Designing a minibinder against a DUF4352 domain-containing protein

The target was a DUF4352 domain-containing protein from Moraxellaceae.

Target sequence: MINRFGSSPGKLHDARLYGFLLDLDPKTFNLNVLLYIHLFSDFKSNKYCLEKGLVVFENASIDKFSITNDLGSGQFYIIDYVVENLGNEKFKFTFAFNDSSIDLVITAENIKLITSGLVEEKEEQFLPTDWLNLLN

Starting binder: HRRRRFFDERMWIALPILEATRDYIAFRVRYRLGDGAEGEFIVRVPKAESNDFATVVDYALDEIERLEA

Folding the sequences together gives this model.
């Protein structure tokens, strides 16, 4: 499962990070880290084709998240990530963003992508943030 | 019905990123505790402290604790 994205561009290229969800399993005390994202699939008719998604890191921790530049709008577009096998079923995910001042490093046992299944056409590569807490 | 019950029992903190300025990173915080308590607020974490995510979480937890006292 891990390292499915090999050397190929992943579905996360040009995806936008909107924030985090920290989700604690009350039975095991395991933490899942979810990234609120949109996927970018196409630009046509002067509109961006965007799809809401969640990147789920299972049994995870955020090792690093920092931003040193001024990003007033909070535009965080993913270029790629690399995966390092740490052993013991743990993997380290190091993300690269369109702004080199953004660092994100996550350790987790697994990664998966859940998408809404609905592509929206927008004039900007940005979705309003009111959807970010829809877990039901 | 099972999915609804799972969410009602889970603890979570959502941290949407609102902006990153020269002085701080602002997050909207939404949360649900194990007892079902829910809330929402905005936290501004000084930029010098934001490079440690545990510190960001502590800002959110401190305010949750204050609100739920």
């Amino acid at each position: 499962m891990i390292n499915r994205f090999g050397s190929s561009p992943g579905k996360l290229h040009d995806a936008r990070l909107y924030g985090f969800l920290l989700d604690l399993d009350p039975k095991t005390f395991n933490l899942n880290v979810l990234l609120y994202i949109h996927l970018f699939s196409d630009f046509k008719s002067n509109k961006y084709c965007l799809e809401k998604g969640l990147v789920v890191f299972e049994n995870a921790s955020i090792d690093k998240f920092s931003i040193t530049n001024d990003l007033g709008s909070g535009q965080f577009y993913i270029i790629d990530y690399v995966v390092e096998n740490l052993g013991n079923e743990k993997f380290k995910f190091t993300f690269a963003f369109n702004d080199s001042s953004i660092d994100l490093v996550i350790t987790a046992e697994n990664i998966k992508l859940i998408t809404s299944g609905l592509v929206e056409e927008k004039e900007e590569q940005f979705l309003p943030t009111d959807w970010l807490n829809l877990l039901n | 019905h099972r999915r609804r019950r799972f969410f009602d029992e889970r603890m979570w903190i959502a941290l949407p990123i609102l902006e990153a300025t020269r002085d701080y990173i602002a997050f909207r915080v939404r949360y649900r505790l194990g007892d079902g308590a829910e809330g929402e607020f905005i936290v501004r974490v000084p930029k010098a402290e934001s490079n440690d995510f545990a510190t960001v979480v502590d800002y959110a937890l401190d305010e949750i604790e204050r609100l739920e006292a």

All structures and outcomes here come from computation, not from an assay.

The first step put tyrosine in place of the binder's Arg10, valine in place of Ile17 and serine in place of Lys47, and predicted affinity was severely compromised. Arg10 had formed a salt bridge with target Asp23, Ile17 had packed against target residues including Phe20, Phe65 and Phe76, and Lys47 had hydrogen-bonded to the target backbone at Ile67 and Asn69. The variant could not be placed reliably, so the cause was unclear. The starting design remained the template, the best design so far.

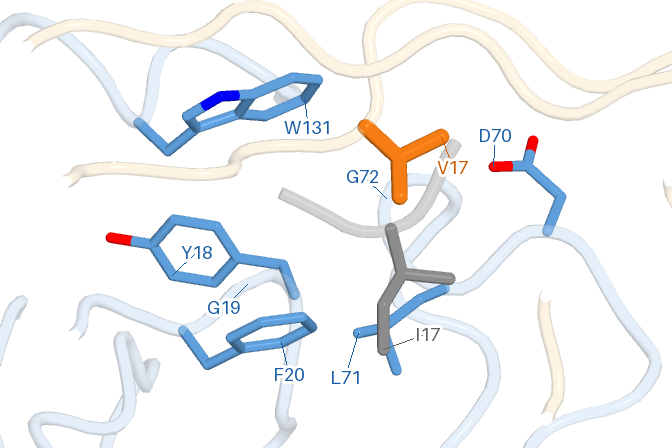
Valine in place of Ile17 near target Tyr18, Gly19 and Phe20, with the old side chain gray, the new one orange and target residues blue. The close-ups each come from a single predicted structure, whose polar contacts are dashed; only those that persist from model to model count as bonds in the text.

The binder bearing aspartate in place of Ala14, proline in place of Ile17 and serine in place of Ala20 was predicted to engage the target far less tightly than the template. Asp14 gave up alanine's contact with target Leu21, and Pro17 moved to target Ile67 and Leu71. Although Ser20 hydrogen-bonded to target Thr68, the shifted binder lost backbone pairing with target Phe20, Leu22 and Leu24, probably a greater cost.

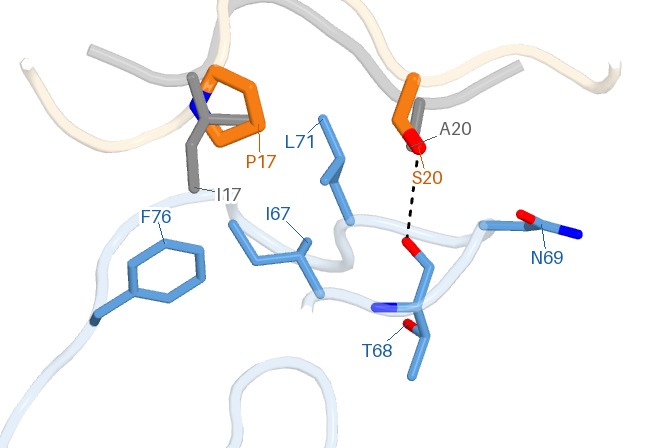
Proline in place of Ile17 and serine in place of Ala20 near target Ile67, Thr68 and Leu71, with the old binder laid onto the new pose.

The variant with serine in place of Glu19, valine in place of Ile25 and proline in place of Lys47 was predicted to be strongly affinity-lowering, and no dependable complex emerged. Glu19 had only grazed the target, whereas Ile25 and Lys47 had both rested on target Ile67. Shorter side chains may have left that residue uncovered, and proline cannot donate lysine's hydrogen bonds.

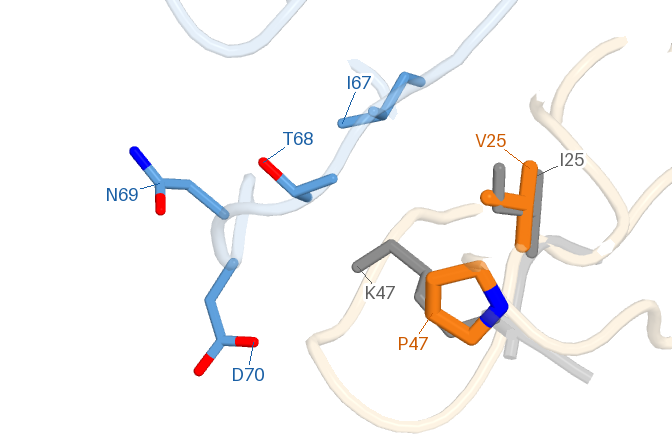
Proline in place of Lys47 and valine in place of Ile25 near target Ile67, Thr68 and Asn69.

Modeling suggested that, with tyrosines in place of Met11 and Trp12 and asparagine in place of Arg22, the binder lost affinity. Tyr12 preserved the packing on target Leu21 and Leu135, and Asn22 added a backbone hydrogen bond to target Asp70. Tyr11, however, lost methionine's packing and backbone bond with target Leu24, suggesting that this end of the binder's first strand had loosened.

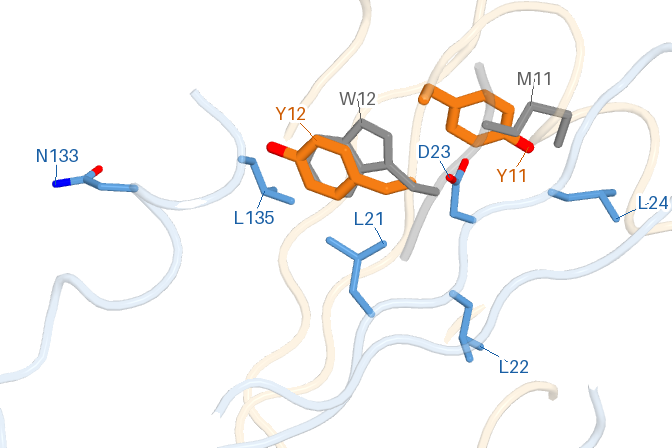
Tyrosines in place of Met11 and Trp12 near target Leu21, Leu24 and Leu135.

Aspartates in place of Ala14 and Glu19, with leucine in place of Ile25, were flagged for a large possible affinity loss. The pose shifted, Asp14 traded target Leu21 for a hydrogen bond to target Tyr36, Asp19 made no lasting contact, and Leu25 only brushed target Ile67. Both variants containing Asp14 had changed pose, hinting that a charge beside Leu21 was unwelcome.

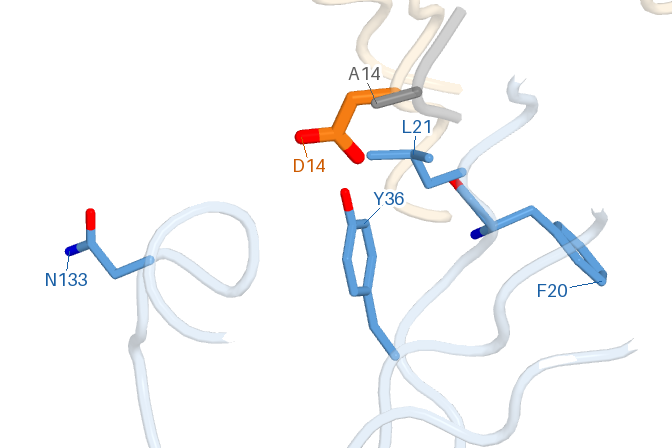
Aspartate in place of Ala14 near target Leu21 and Tyr36.

Once glycine stood in place of Glu9, phenylalanine in place of Pro16 and aspartate in place of Arg28, the binder was predicted to bind more tightly. Proline had touched target Leu132, while Phe16 reached target Tyr36 and Trp131. Positions 9 and 28 made little or no contact before or after, so the new aromatic packing was the likeliest explanation, though it was not tested alone. Binder Ile17 lost some packing, but this variant became the template.

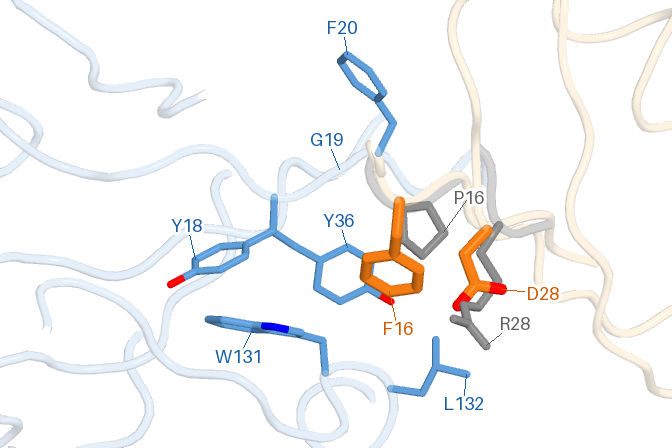
Phenylalanine in place of Pro16 and aspartate in place of Arg28, with target Tyr36, Trp131 and Leu132.

Introduced into this template, proline in place of Ala14 and leucine in place of Ser50 reduced predicted affinity. Pro14 no longer packed on target Leu21, and the pose moved. Leu50, like serine, barely reached the target. Proline's rigid ring and missing backbone hydrogen may have distorted the strand.

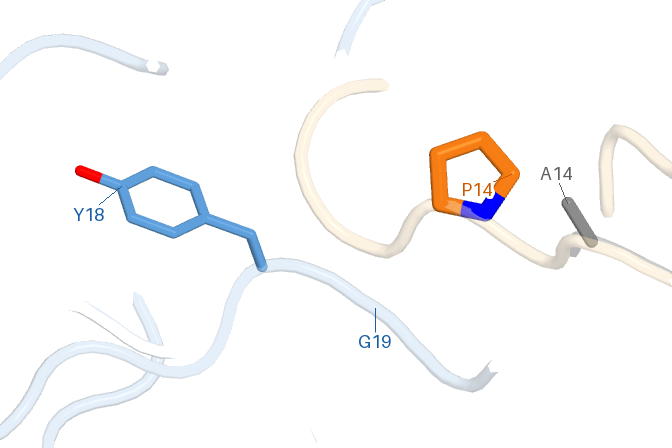
Proline in place of Ala14 near target Tyr18 and Gly19, with the old binder laid onto the new pose.

With phenylalanine in place of Trp12, alanine in place of Lys47 and leucine in place of Phe53, the binder was expected to hold the target less tightly than the template. Phe12 kept target Leu21 but lost Leu132, and Ala47 lost lysine's hydrogen bonds. Leu53, on the binder's helix, retained target Phe20 and Ile62 but not Leu22 or Phe65. Each smaller side chain gave something up, and any could have contributed.

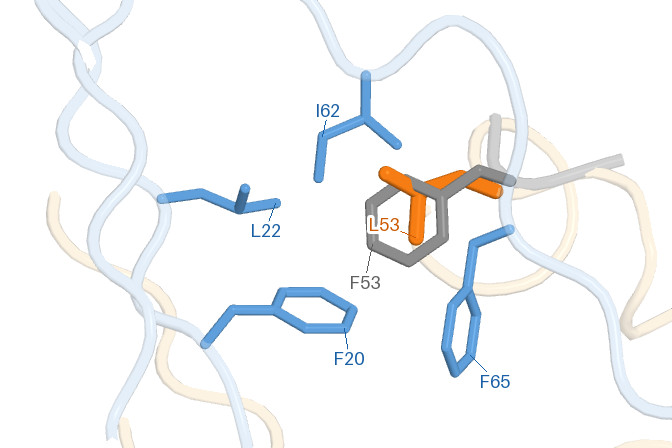
Leucine in place of Phe53 near target Phe20, Leu22, Ile62 and Phe65.

Tryptophan in place of Phe7, paired with serine in place of Ile13, was classed as affinity-lowering in the prediction. Position 7 stayed clear of the target, and Ser13 kept the backbone bond to target Leu22. These contacts did not explain the loss, although serine generally supports a strand less well than isoleucine.

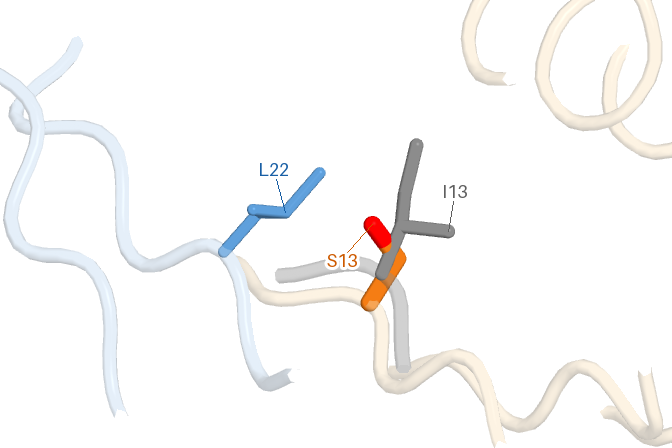
Serine in place of Ile13 beside target Leu22.

Modeling suggested that, given arginine in place of Phe6 and proline in place of Ile17, the binder roughly retained its affinity. Position 6 made no steady contact in either form. Pro17 lost the backbone bond to target Tyr18 and packing on target Phe20, but still met target Phe65 and Phe76, which may have sufficed. Proline here was therefore not always harmful, though the template was unchanged.

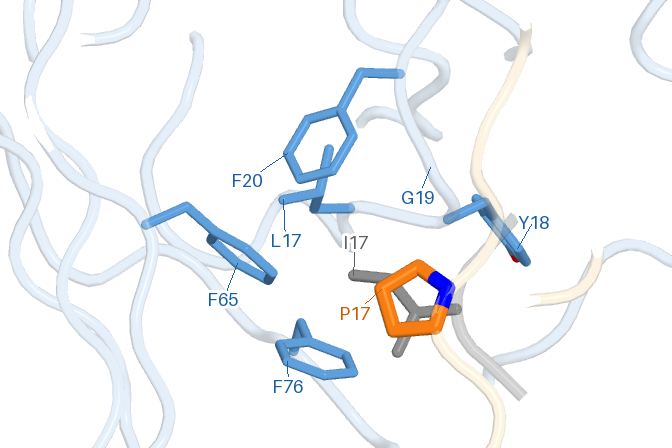
Proline in place of Ile17 near target Tyr18, Phe65 and Phe76.

Leucines in place of Arg22 and Phe53 drew a flag for possible affinity loss. Binder Leu22 packed on target Asp70, which arginine had only skimmed, but offered its charge no partner. Leu53 again fell short of target Phe65, suggesting that this hydrophobic patch needed the larger ring.

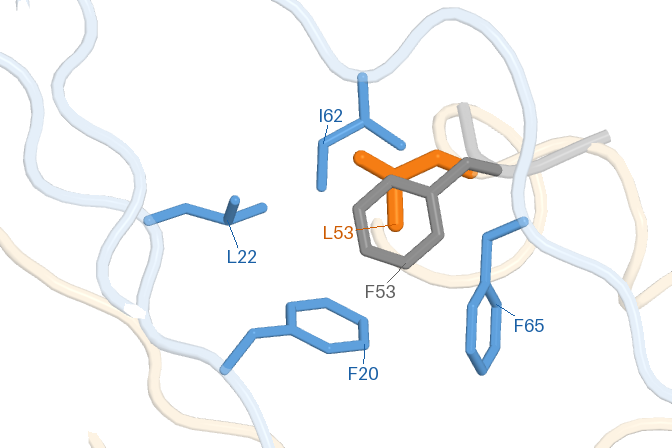
Leucine in place of Phe53 with target Phe20, Leu22, Ile62 and Phe65.

Once valines were adopted in place of Trp12 and Lys47, with glutamate in place of Phe16, modeled binding became far looser. Val12 still touched target Leu21, but Val47 could not reproduce lysine's hydrogen bonds. Glu16 lost the packing on target Tyr36 and Trp131, consistent with an aromatic surface that suited a ring better than a carboxylate.

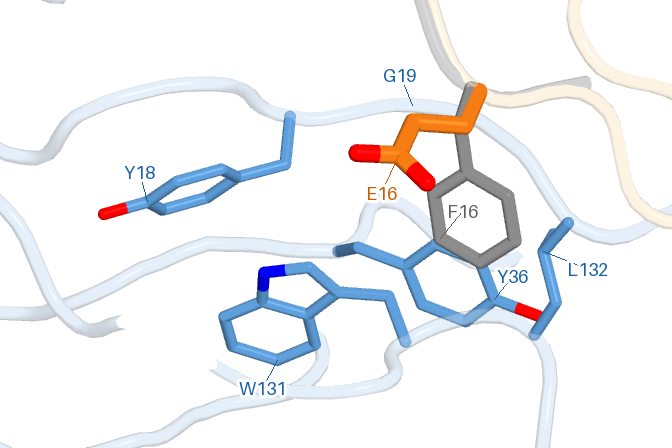
Glutamate in place of Phe16 near target Tyr36 and Trp131.

Leucine in place of Trp12, tyrosine in place of Ala14 and valine in place of Arg22 compromised predicted affinity. Tyr14 extended beyond target Leu21 to Tyr36 and Leu135, while Leu12 exchanged target Leu132 for Asp23 and Val22 stayed peripheral. Tyrosine's wider reach apparently did not offset the other changes, which included binder Ile17 leaving target Phe20.

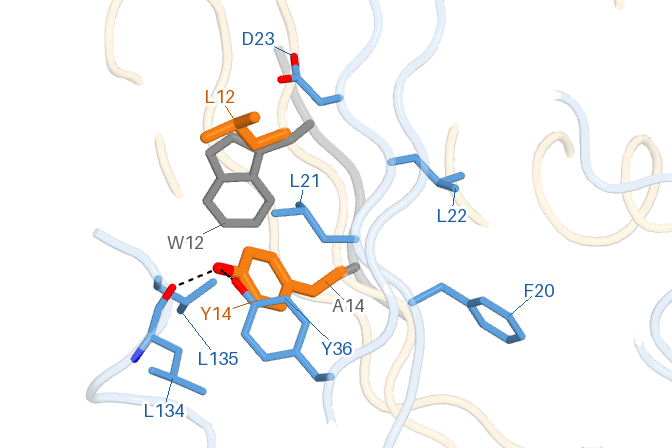
Tyrosine in place of Ala14 and leucine in place of Trp12 near target Leu21, Tyr36 and Leu135.

The binder carrying histidine in place of Met11 and lysine in place of Ile17 was predicted to engage the target much less tightly than the template, and its position was uncertain. Both original residues had paired with the target's backbone. Lysine would also have brought a charge among target Phe20, Phe65 and Phe76, a plausible penalty.

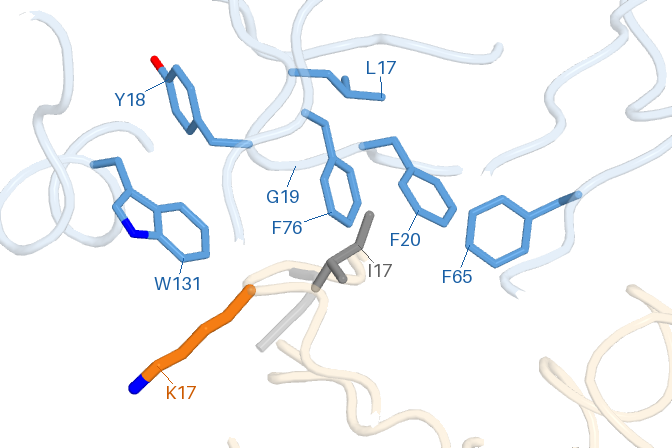
Lysine in place of Ile17 near target Phe20, Phe65 and Phe76.

The variant with leucine in place of Ile17 and valine in place of Phe53 was computed to be affinity-lowering. Binder Leu17 kept the backbone bond to target Tyr18 and packing on target Phe65 and Phe76. Val53 reached only target Ile62, making the vacated hydrophobic patch the more likely cause.

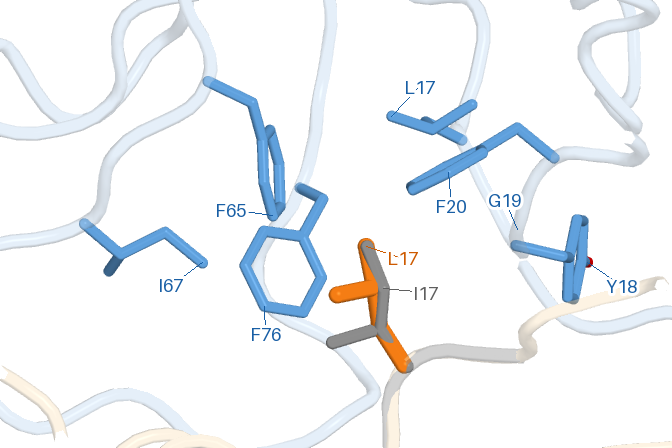
Leucine in place of Ile17 near target Tyr18, Phe65 and Phe76.

Modeling suggested that, with tyrosine in place of Phe27 and serine in place of Ala48, the binder gained affinity. Tyr27, on the second strand, packed on target Phe65 as phenylalanine had, and position 48 remained out of contact. Binder Ile17 regained target Tyr18 and Gly19, and Lys47 moved its packing from target Thr68 to Ile67. The substituted residues' own contacts did not explain the gain, which may have reflected subtly better seating. This variant became the template.

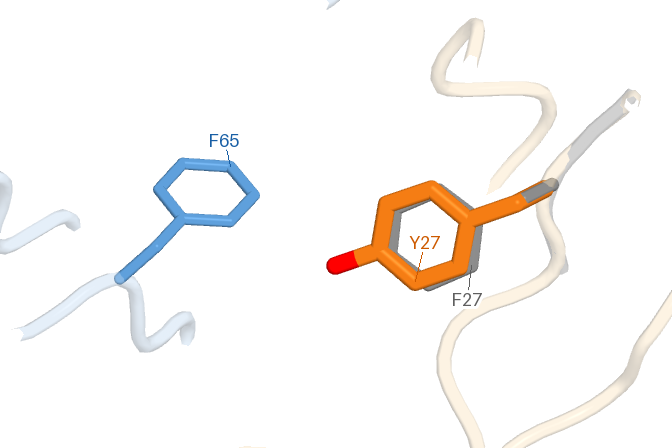
Tyrosine in place of Phe27 beside target Phe65.

Phenylalanine in place of Leu18, valine in place of Ile25 and glutamate in place of Val57 were flagged for a large possible affinity loss. Position 18 remained marginal, and Val25 scarcely reached target Ile67. Glu57 still lay against target Leu22, but putting a carboxylate on that nonpolar side chain probably carried a cost in shedding water.

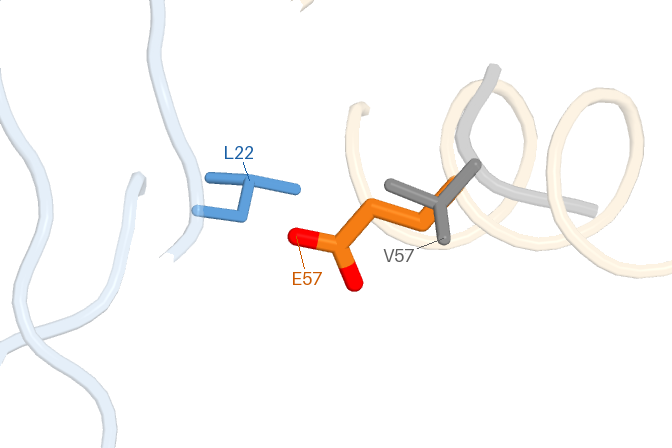
Glutamate in place of Val57 beside target Leu22.

With valine in place of Leu18, aspartate in place of Glu19 and serine in place of Ala20, the binder was expected to bind more loosely. Val18 and Asp19 made no steady contact. Ser20 lost alanine's packing on target Ile67 and its backbone bonds to target Leu71 and Gly72, suggesting that this end of the strand had pulled away from the target's loop.

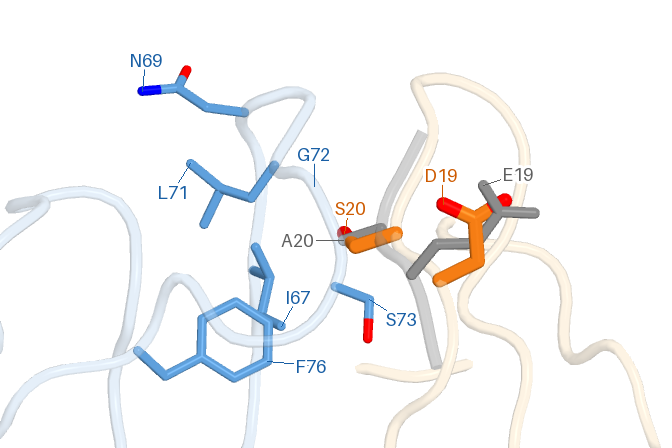
Serine in place of Ala20 and aspartate in place of Glu19 near target Ile67, Leu71 and Gly72.

Introducing tyrosine in place of Leu18 and leucine in place of Lys47 lowered predicted affinity. Tyr18 found no steady partner, and Leu47 only grazed target Ile67. Without an amino group, it could not hydrogen-bond to the target backbone at Ile67 and Asn69, a likely reason for the decline.

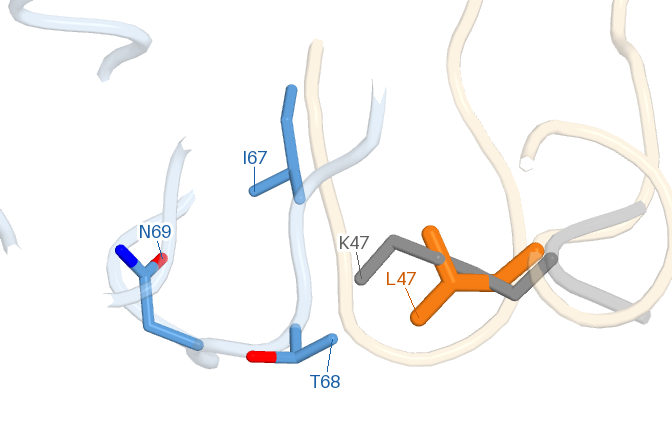
Leucine in place of Lys47 near target Ile67, Thr68 and Asn69.

The best design carried Gly9, Phe16, Tyr27, Asp28 and Ser48. Its interface was modeled with confidence, and it was predicted to bind far better than the starting design.

Final binder: HRRRRFFDGRMWIALFILEATRDYIAYDVRYRLGDGAEGEFIVRVPKSESNDFATVVDYALDEIERLEA

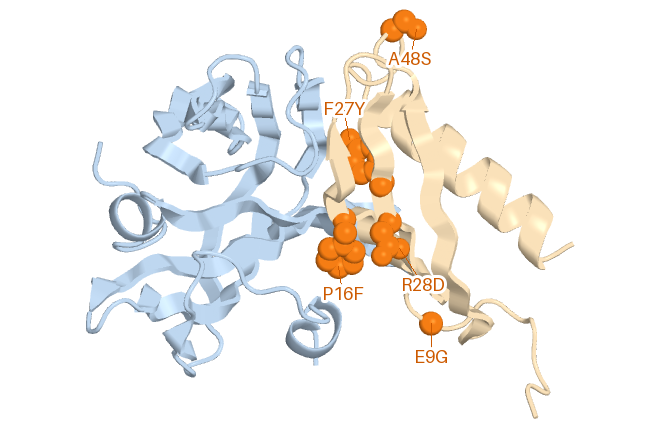
The final complex, with the target pale blue, the binder pale orange and side chains that differ from the start as orange spheres.

The predictions favored a binder whose first strand paired, through Met11, Ile13, Leu15 and Ile17, with target Leu24, Leu22, Phe20 and Tyr18, and whose small Ala20 bonded to the backbone of target Leu71 and Gly72. They favored large aromatics at binder position 12, against target Leu21 and Leu132, and position 16, against target Tyr36 and Trp131. The target's hydrophobic patch around Phe20, Leu22, Phe65 and Ile67 was best covered by binder Ile17, Ile25, Tyr27, Phe53 and Val57. At the edges, binder Lys47 supplied hydrogen bonds to the target's backbone, and Arg10 and Arg30 formed salt bridges with target Asp23 and Asp130.

The predictions disfavored charges at binder positions 14, 16, 17 and 57, proline at 14, smaller side chains at 12, 25 and 53, and replacing Lys47. Because substitutions were always made in groups, these preferences remained inferences about each position.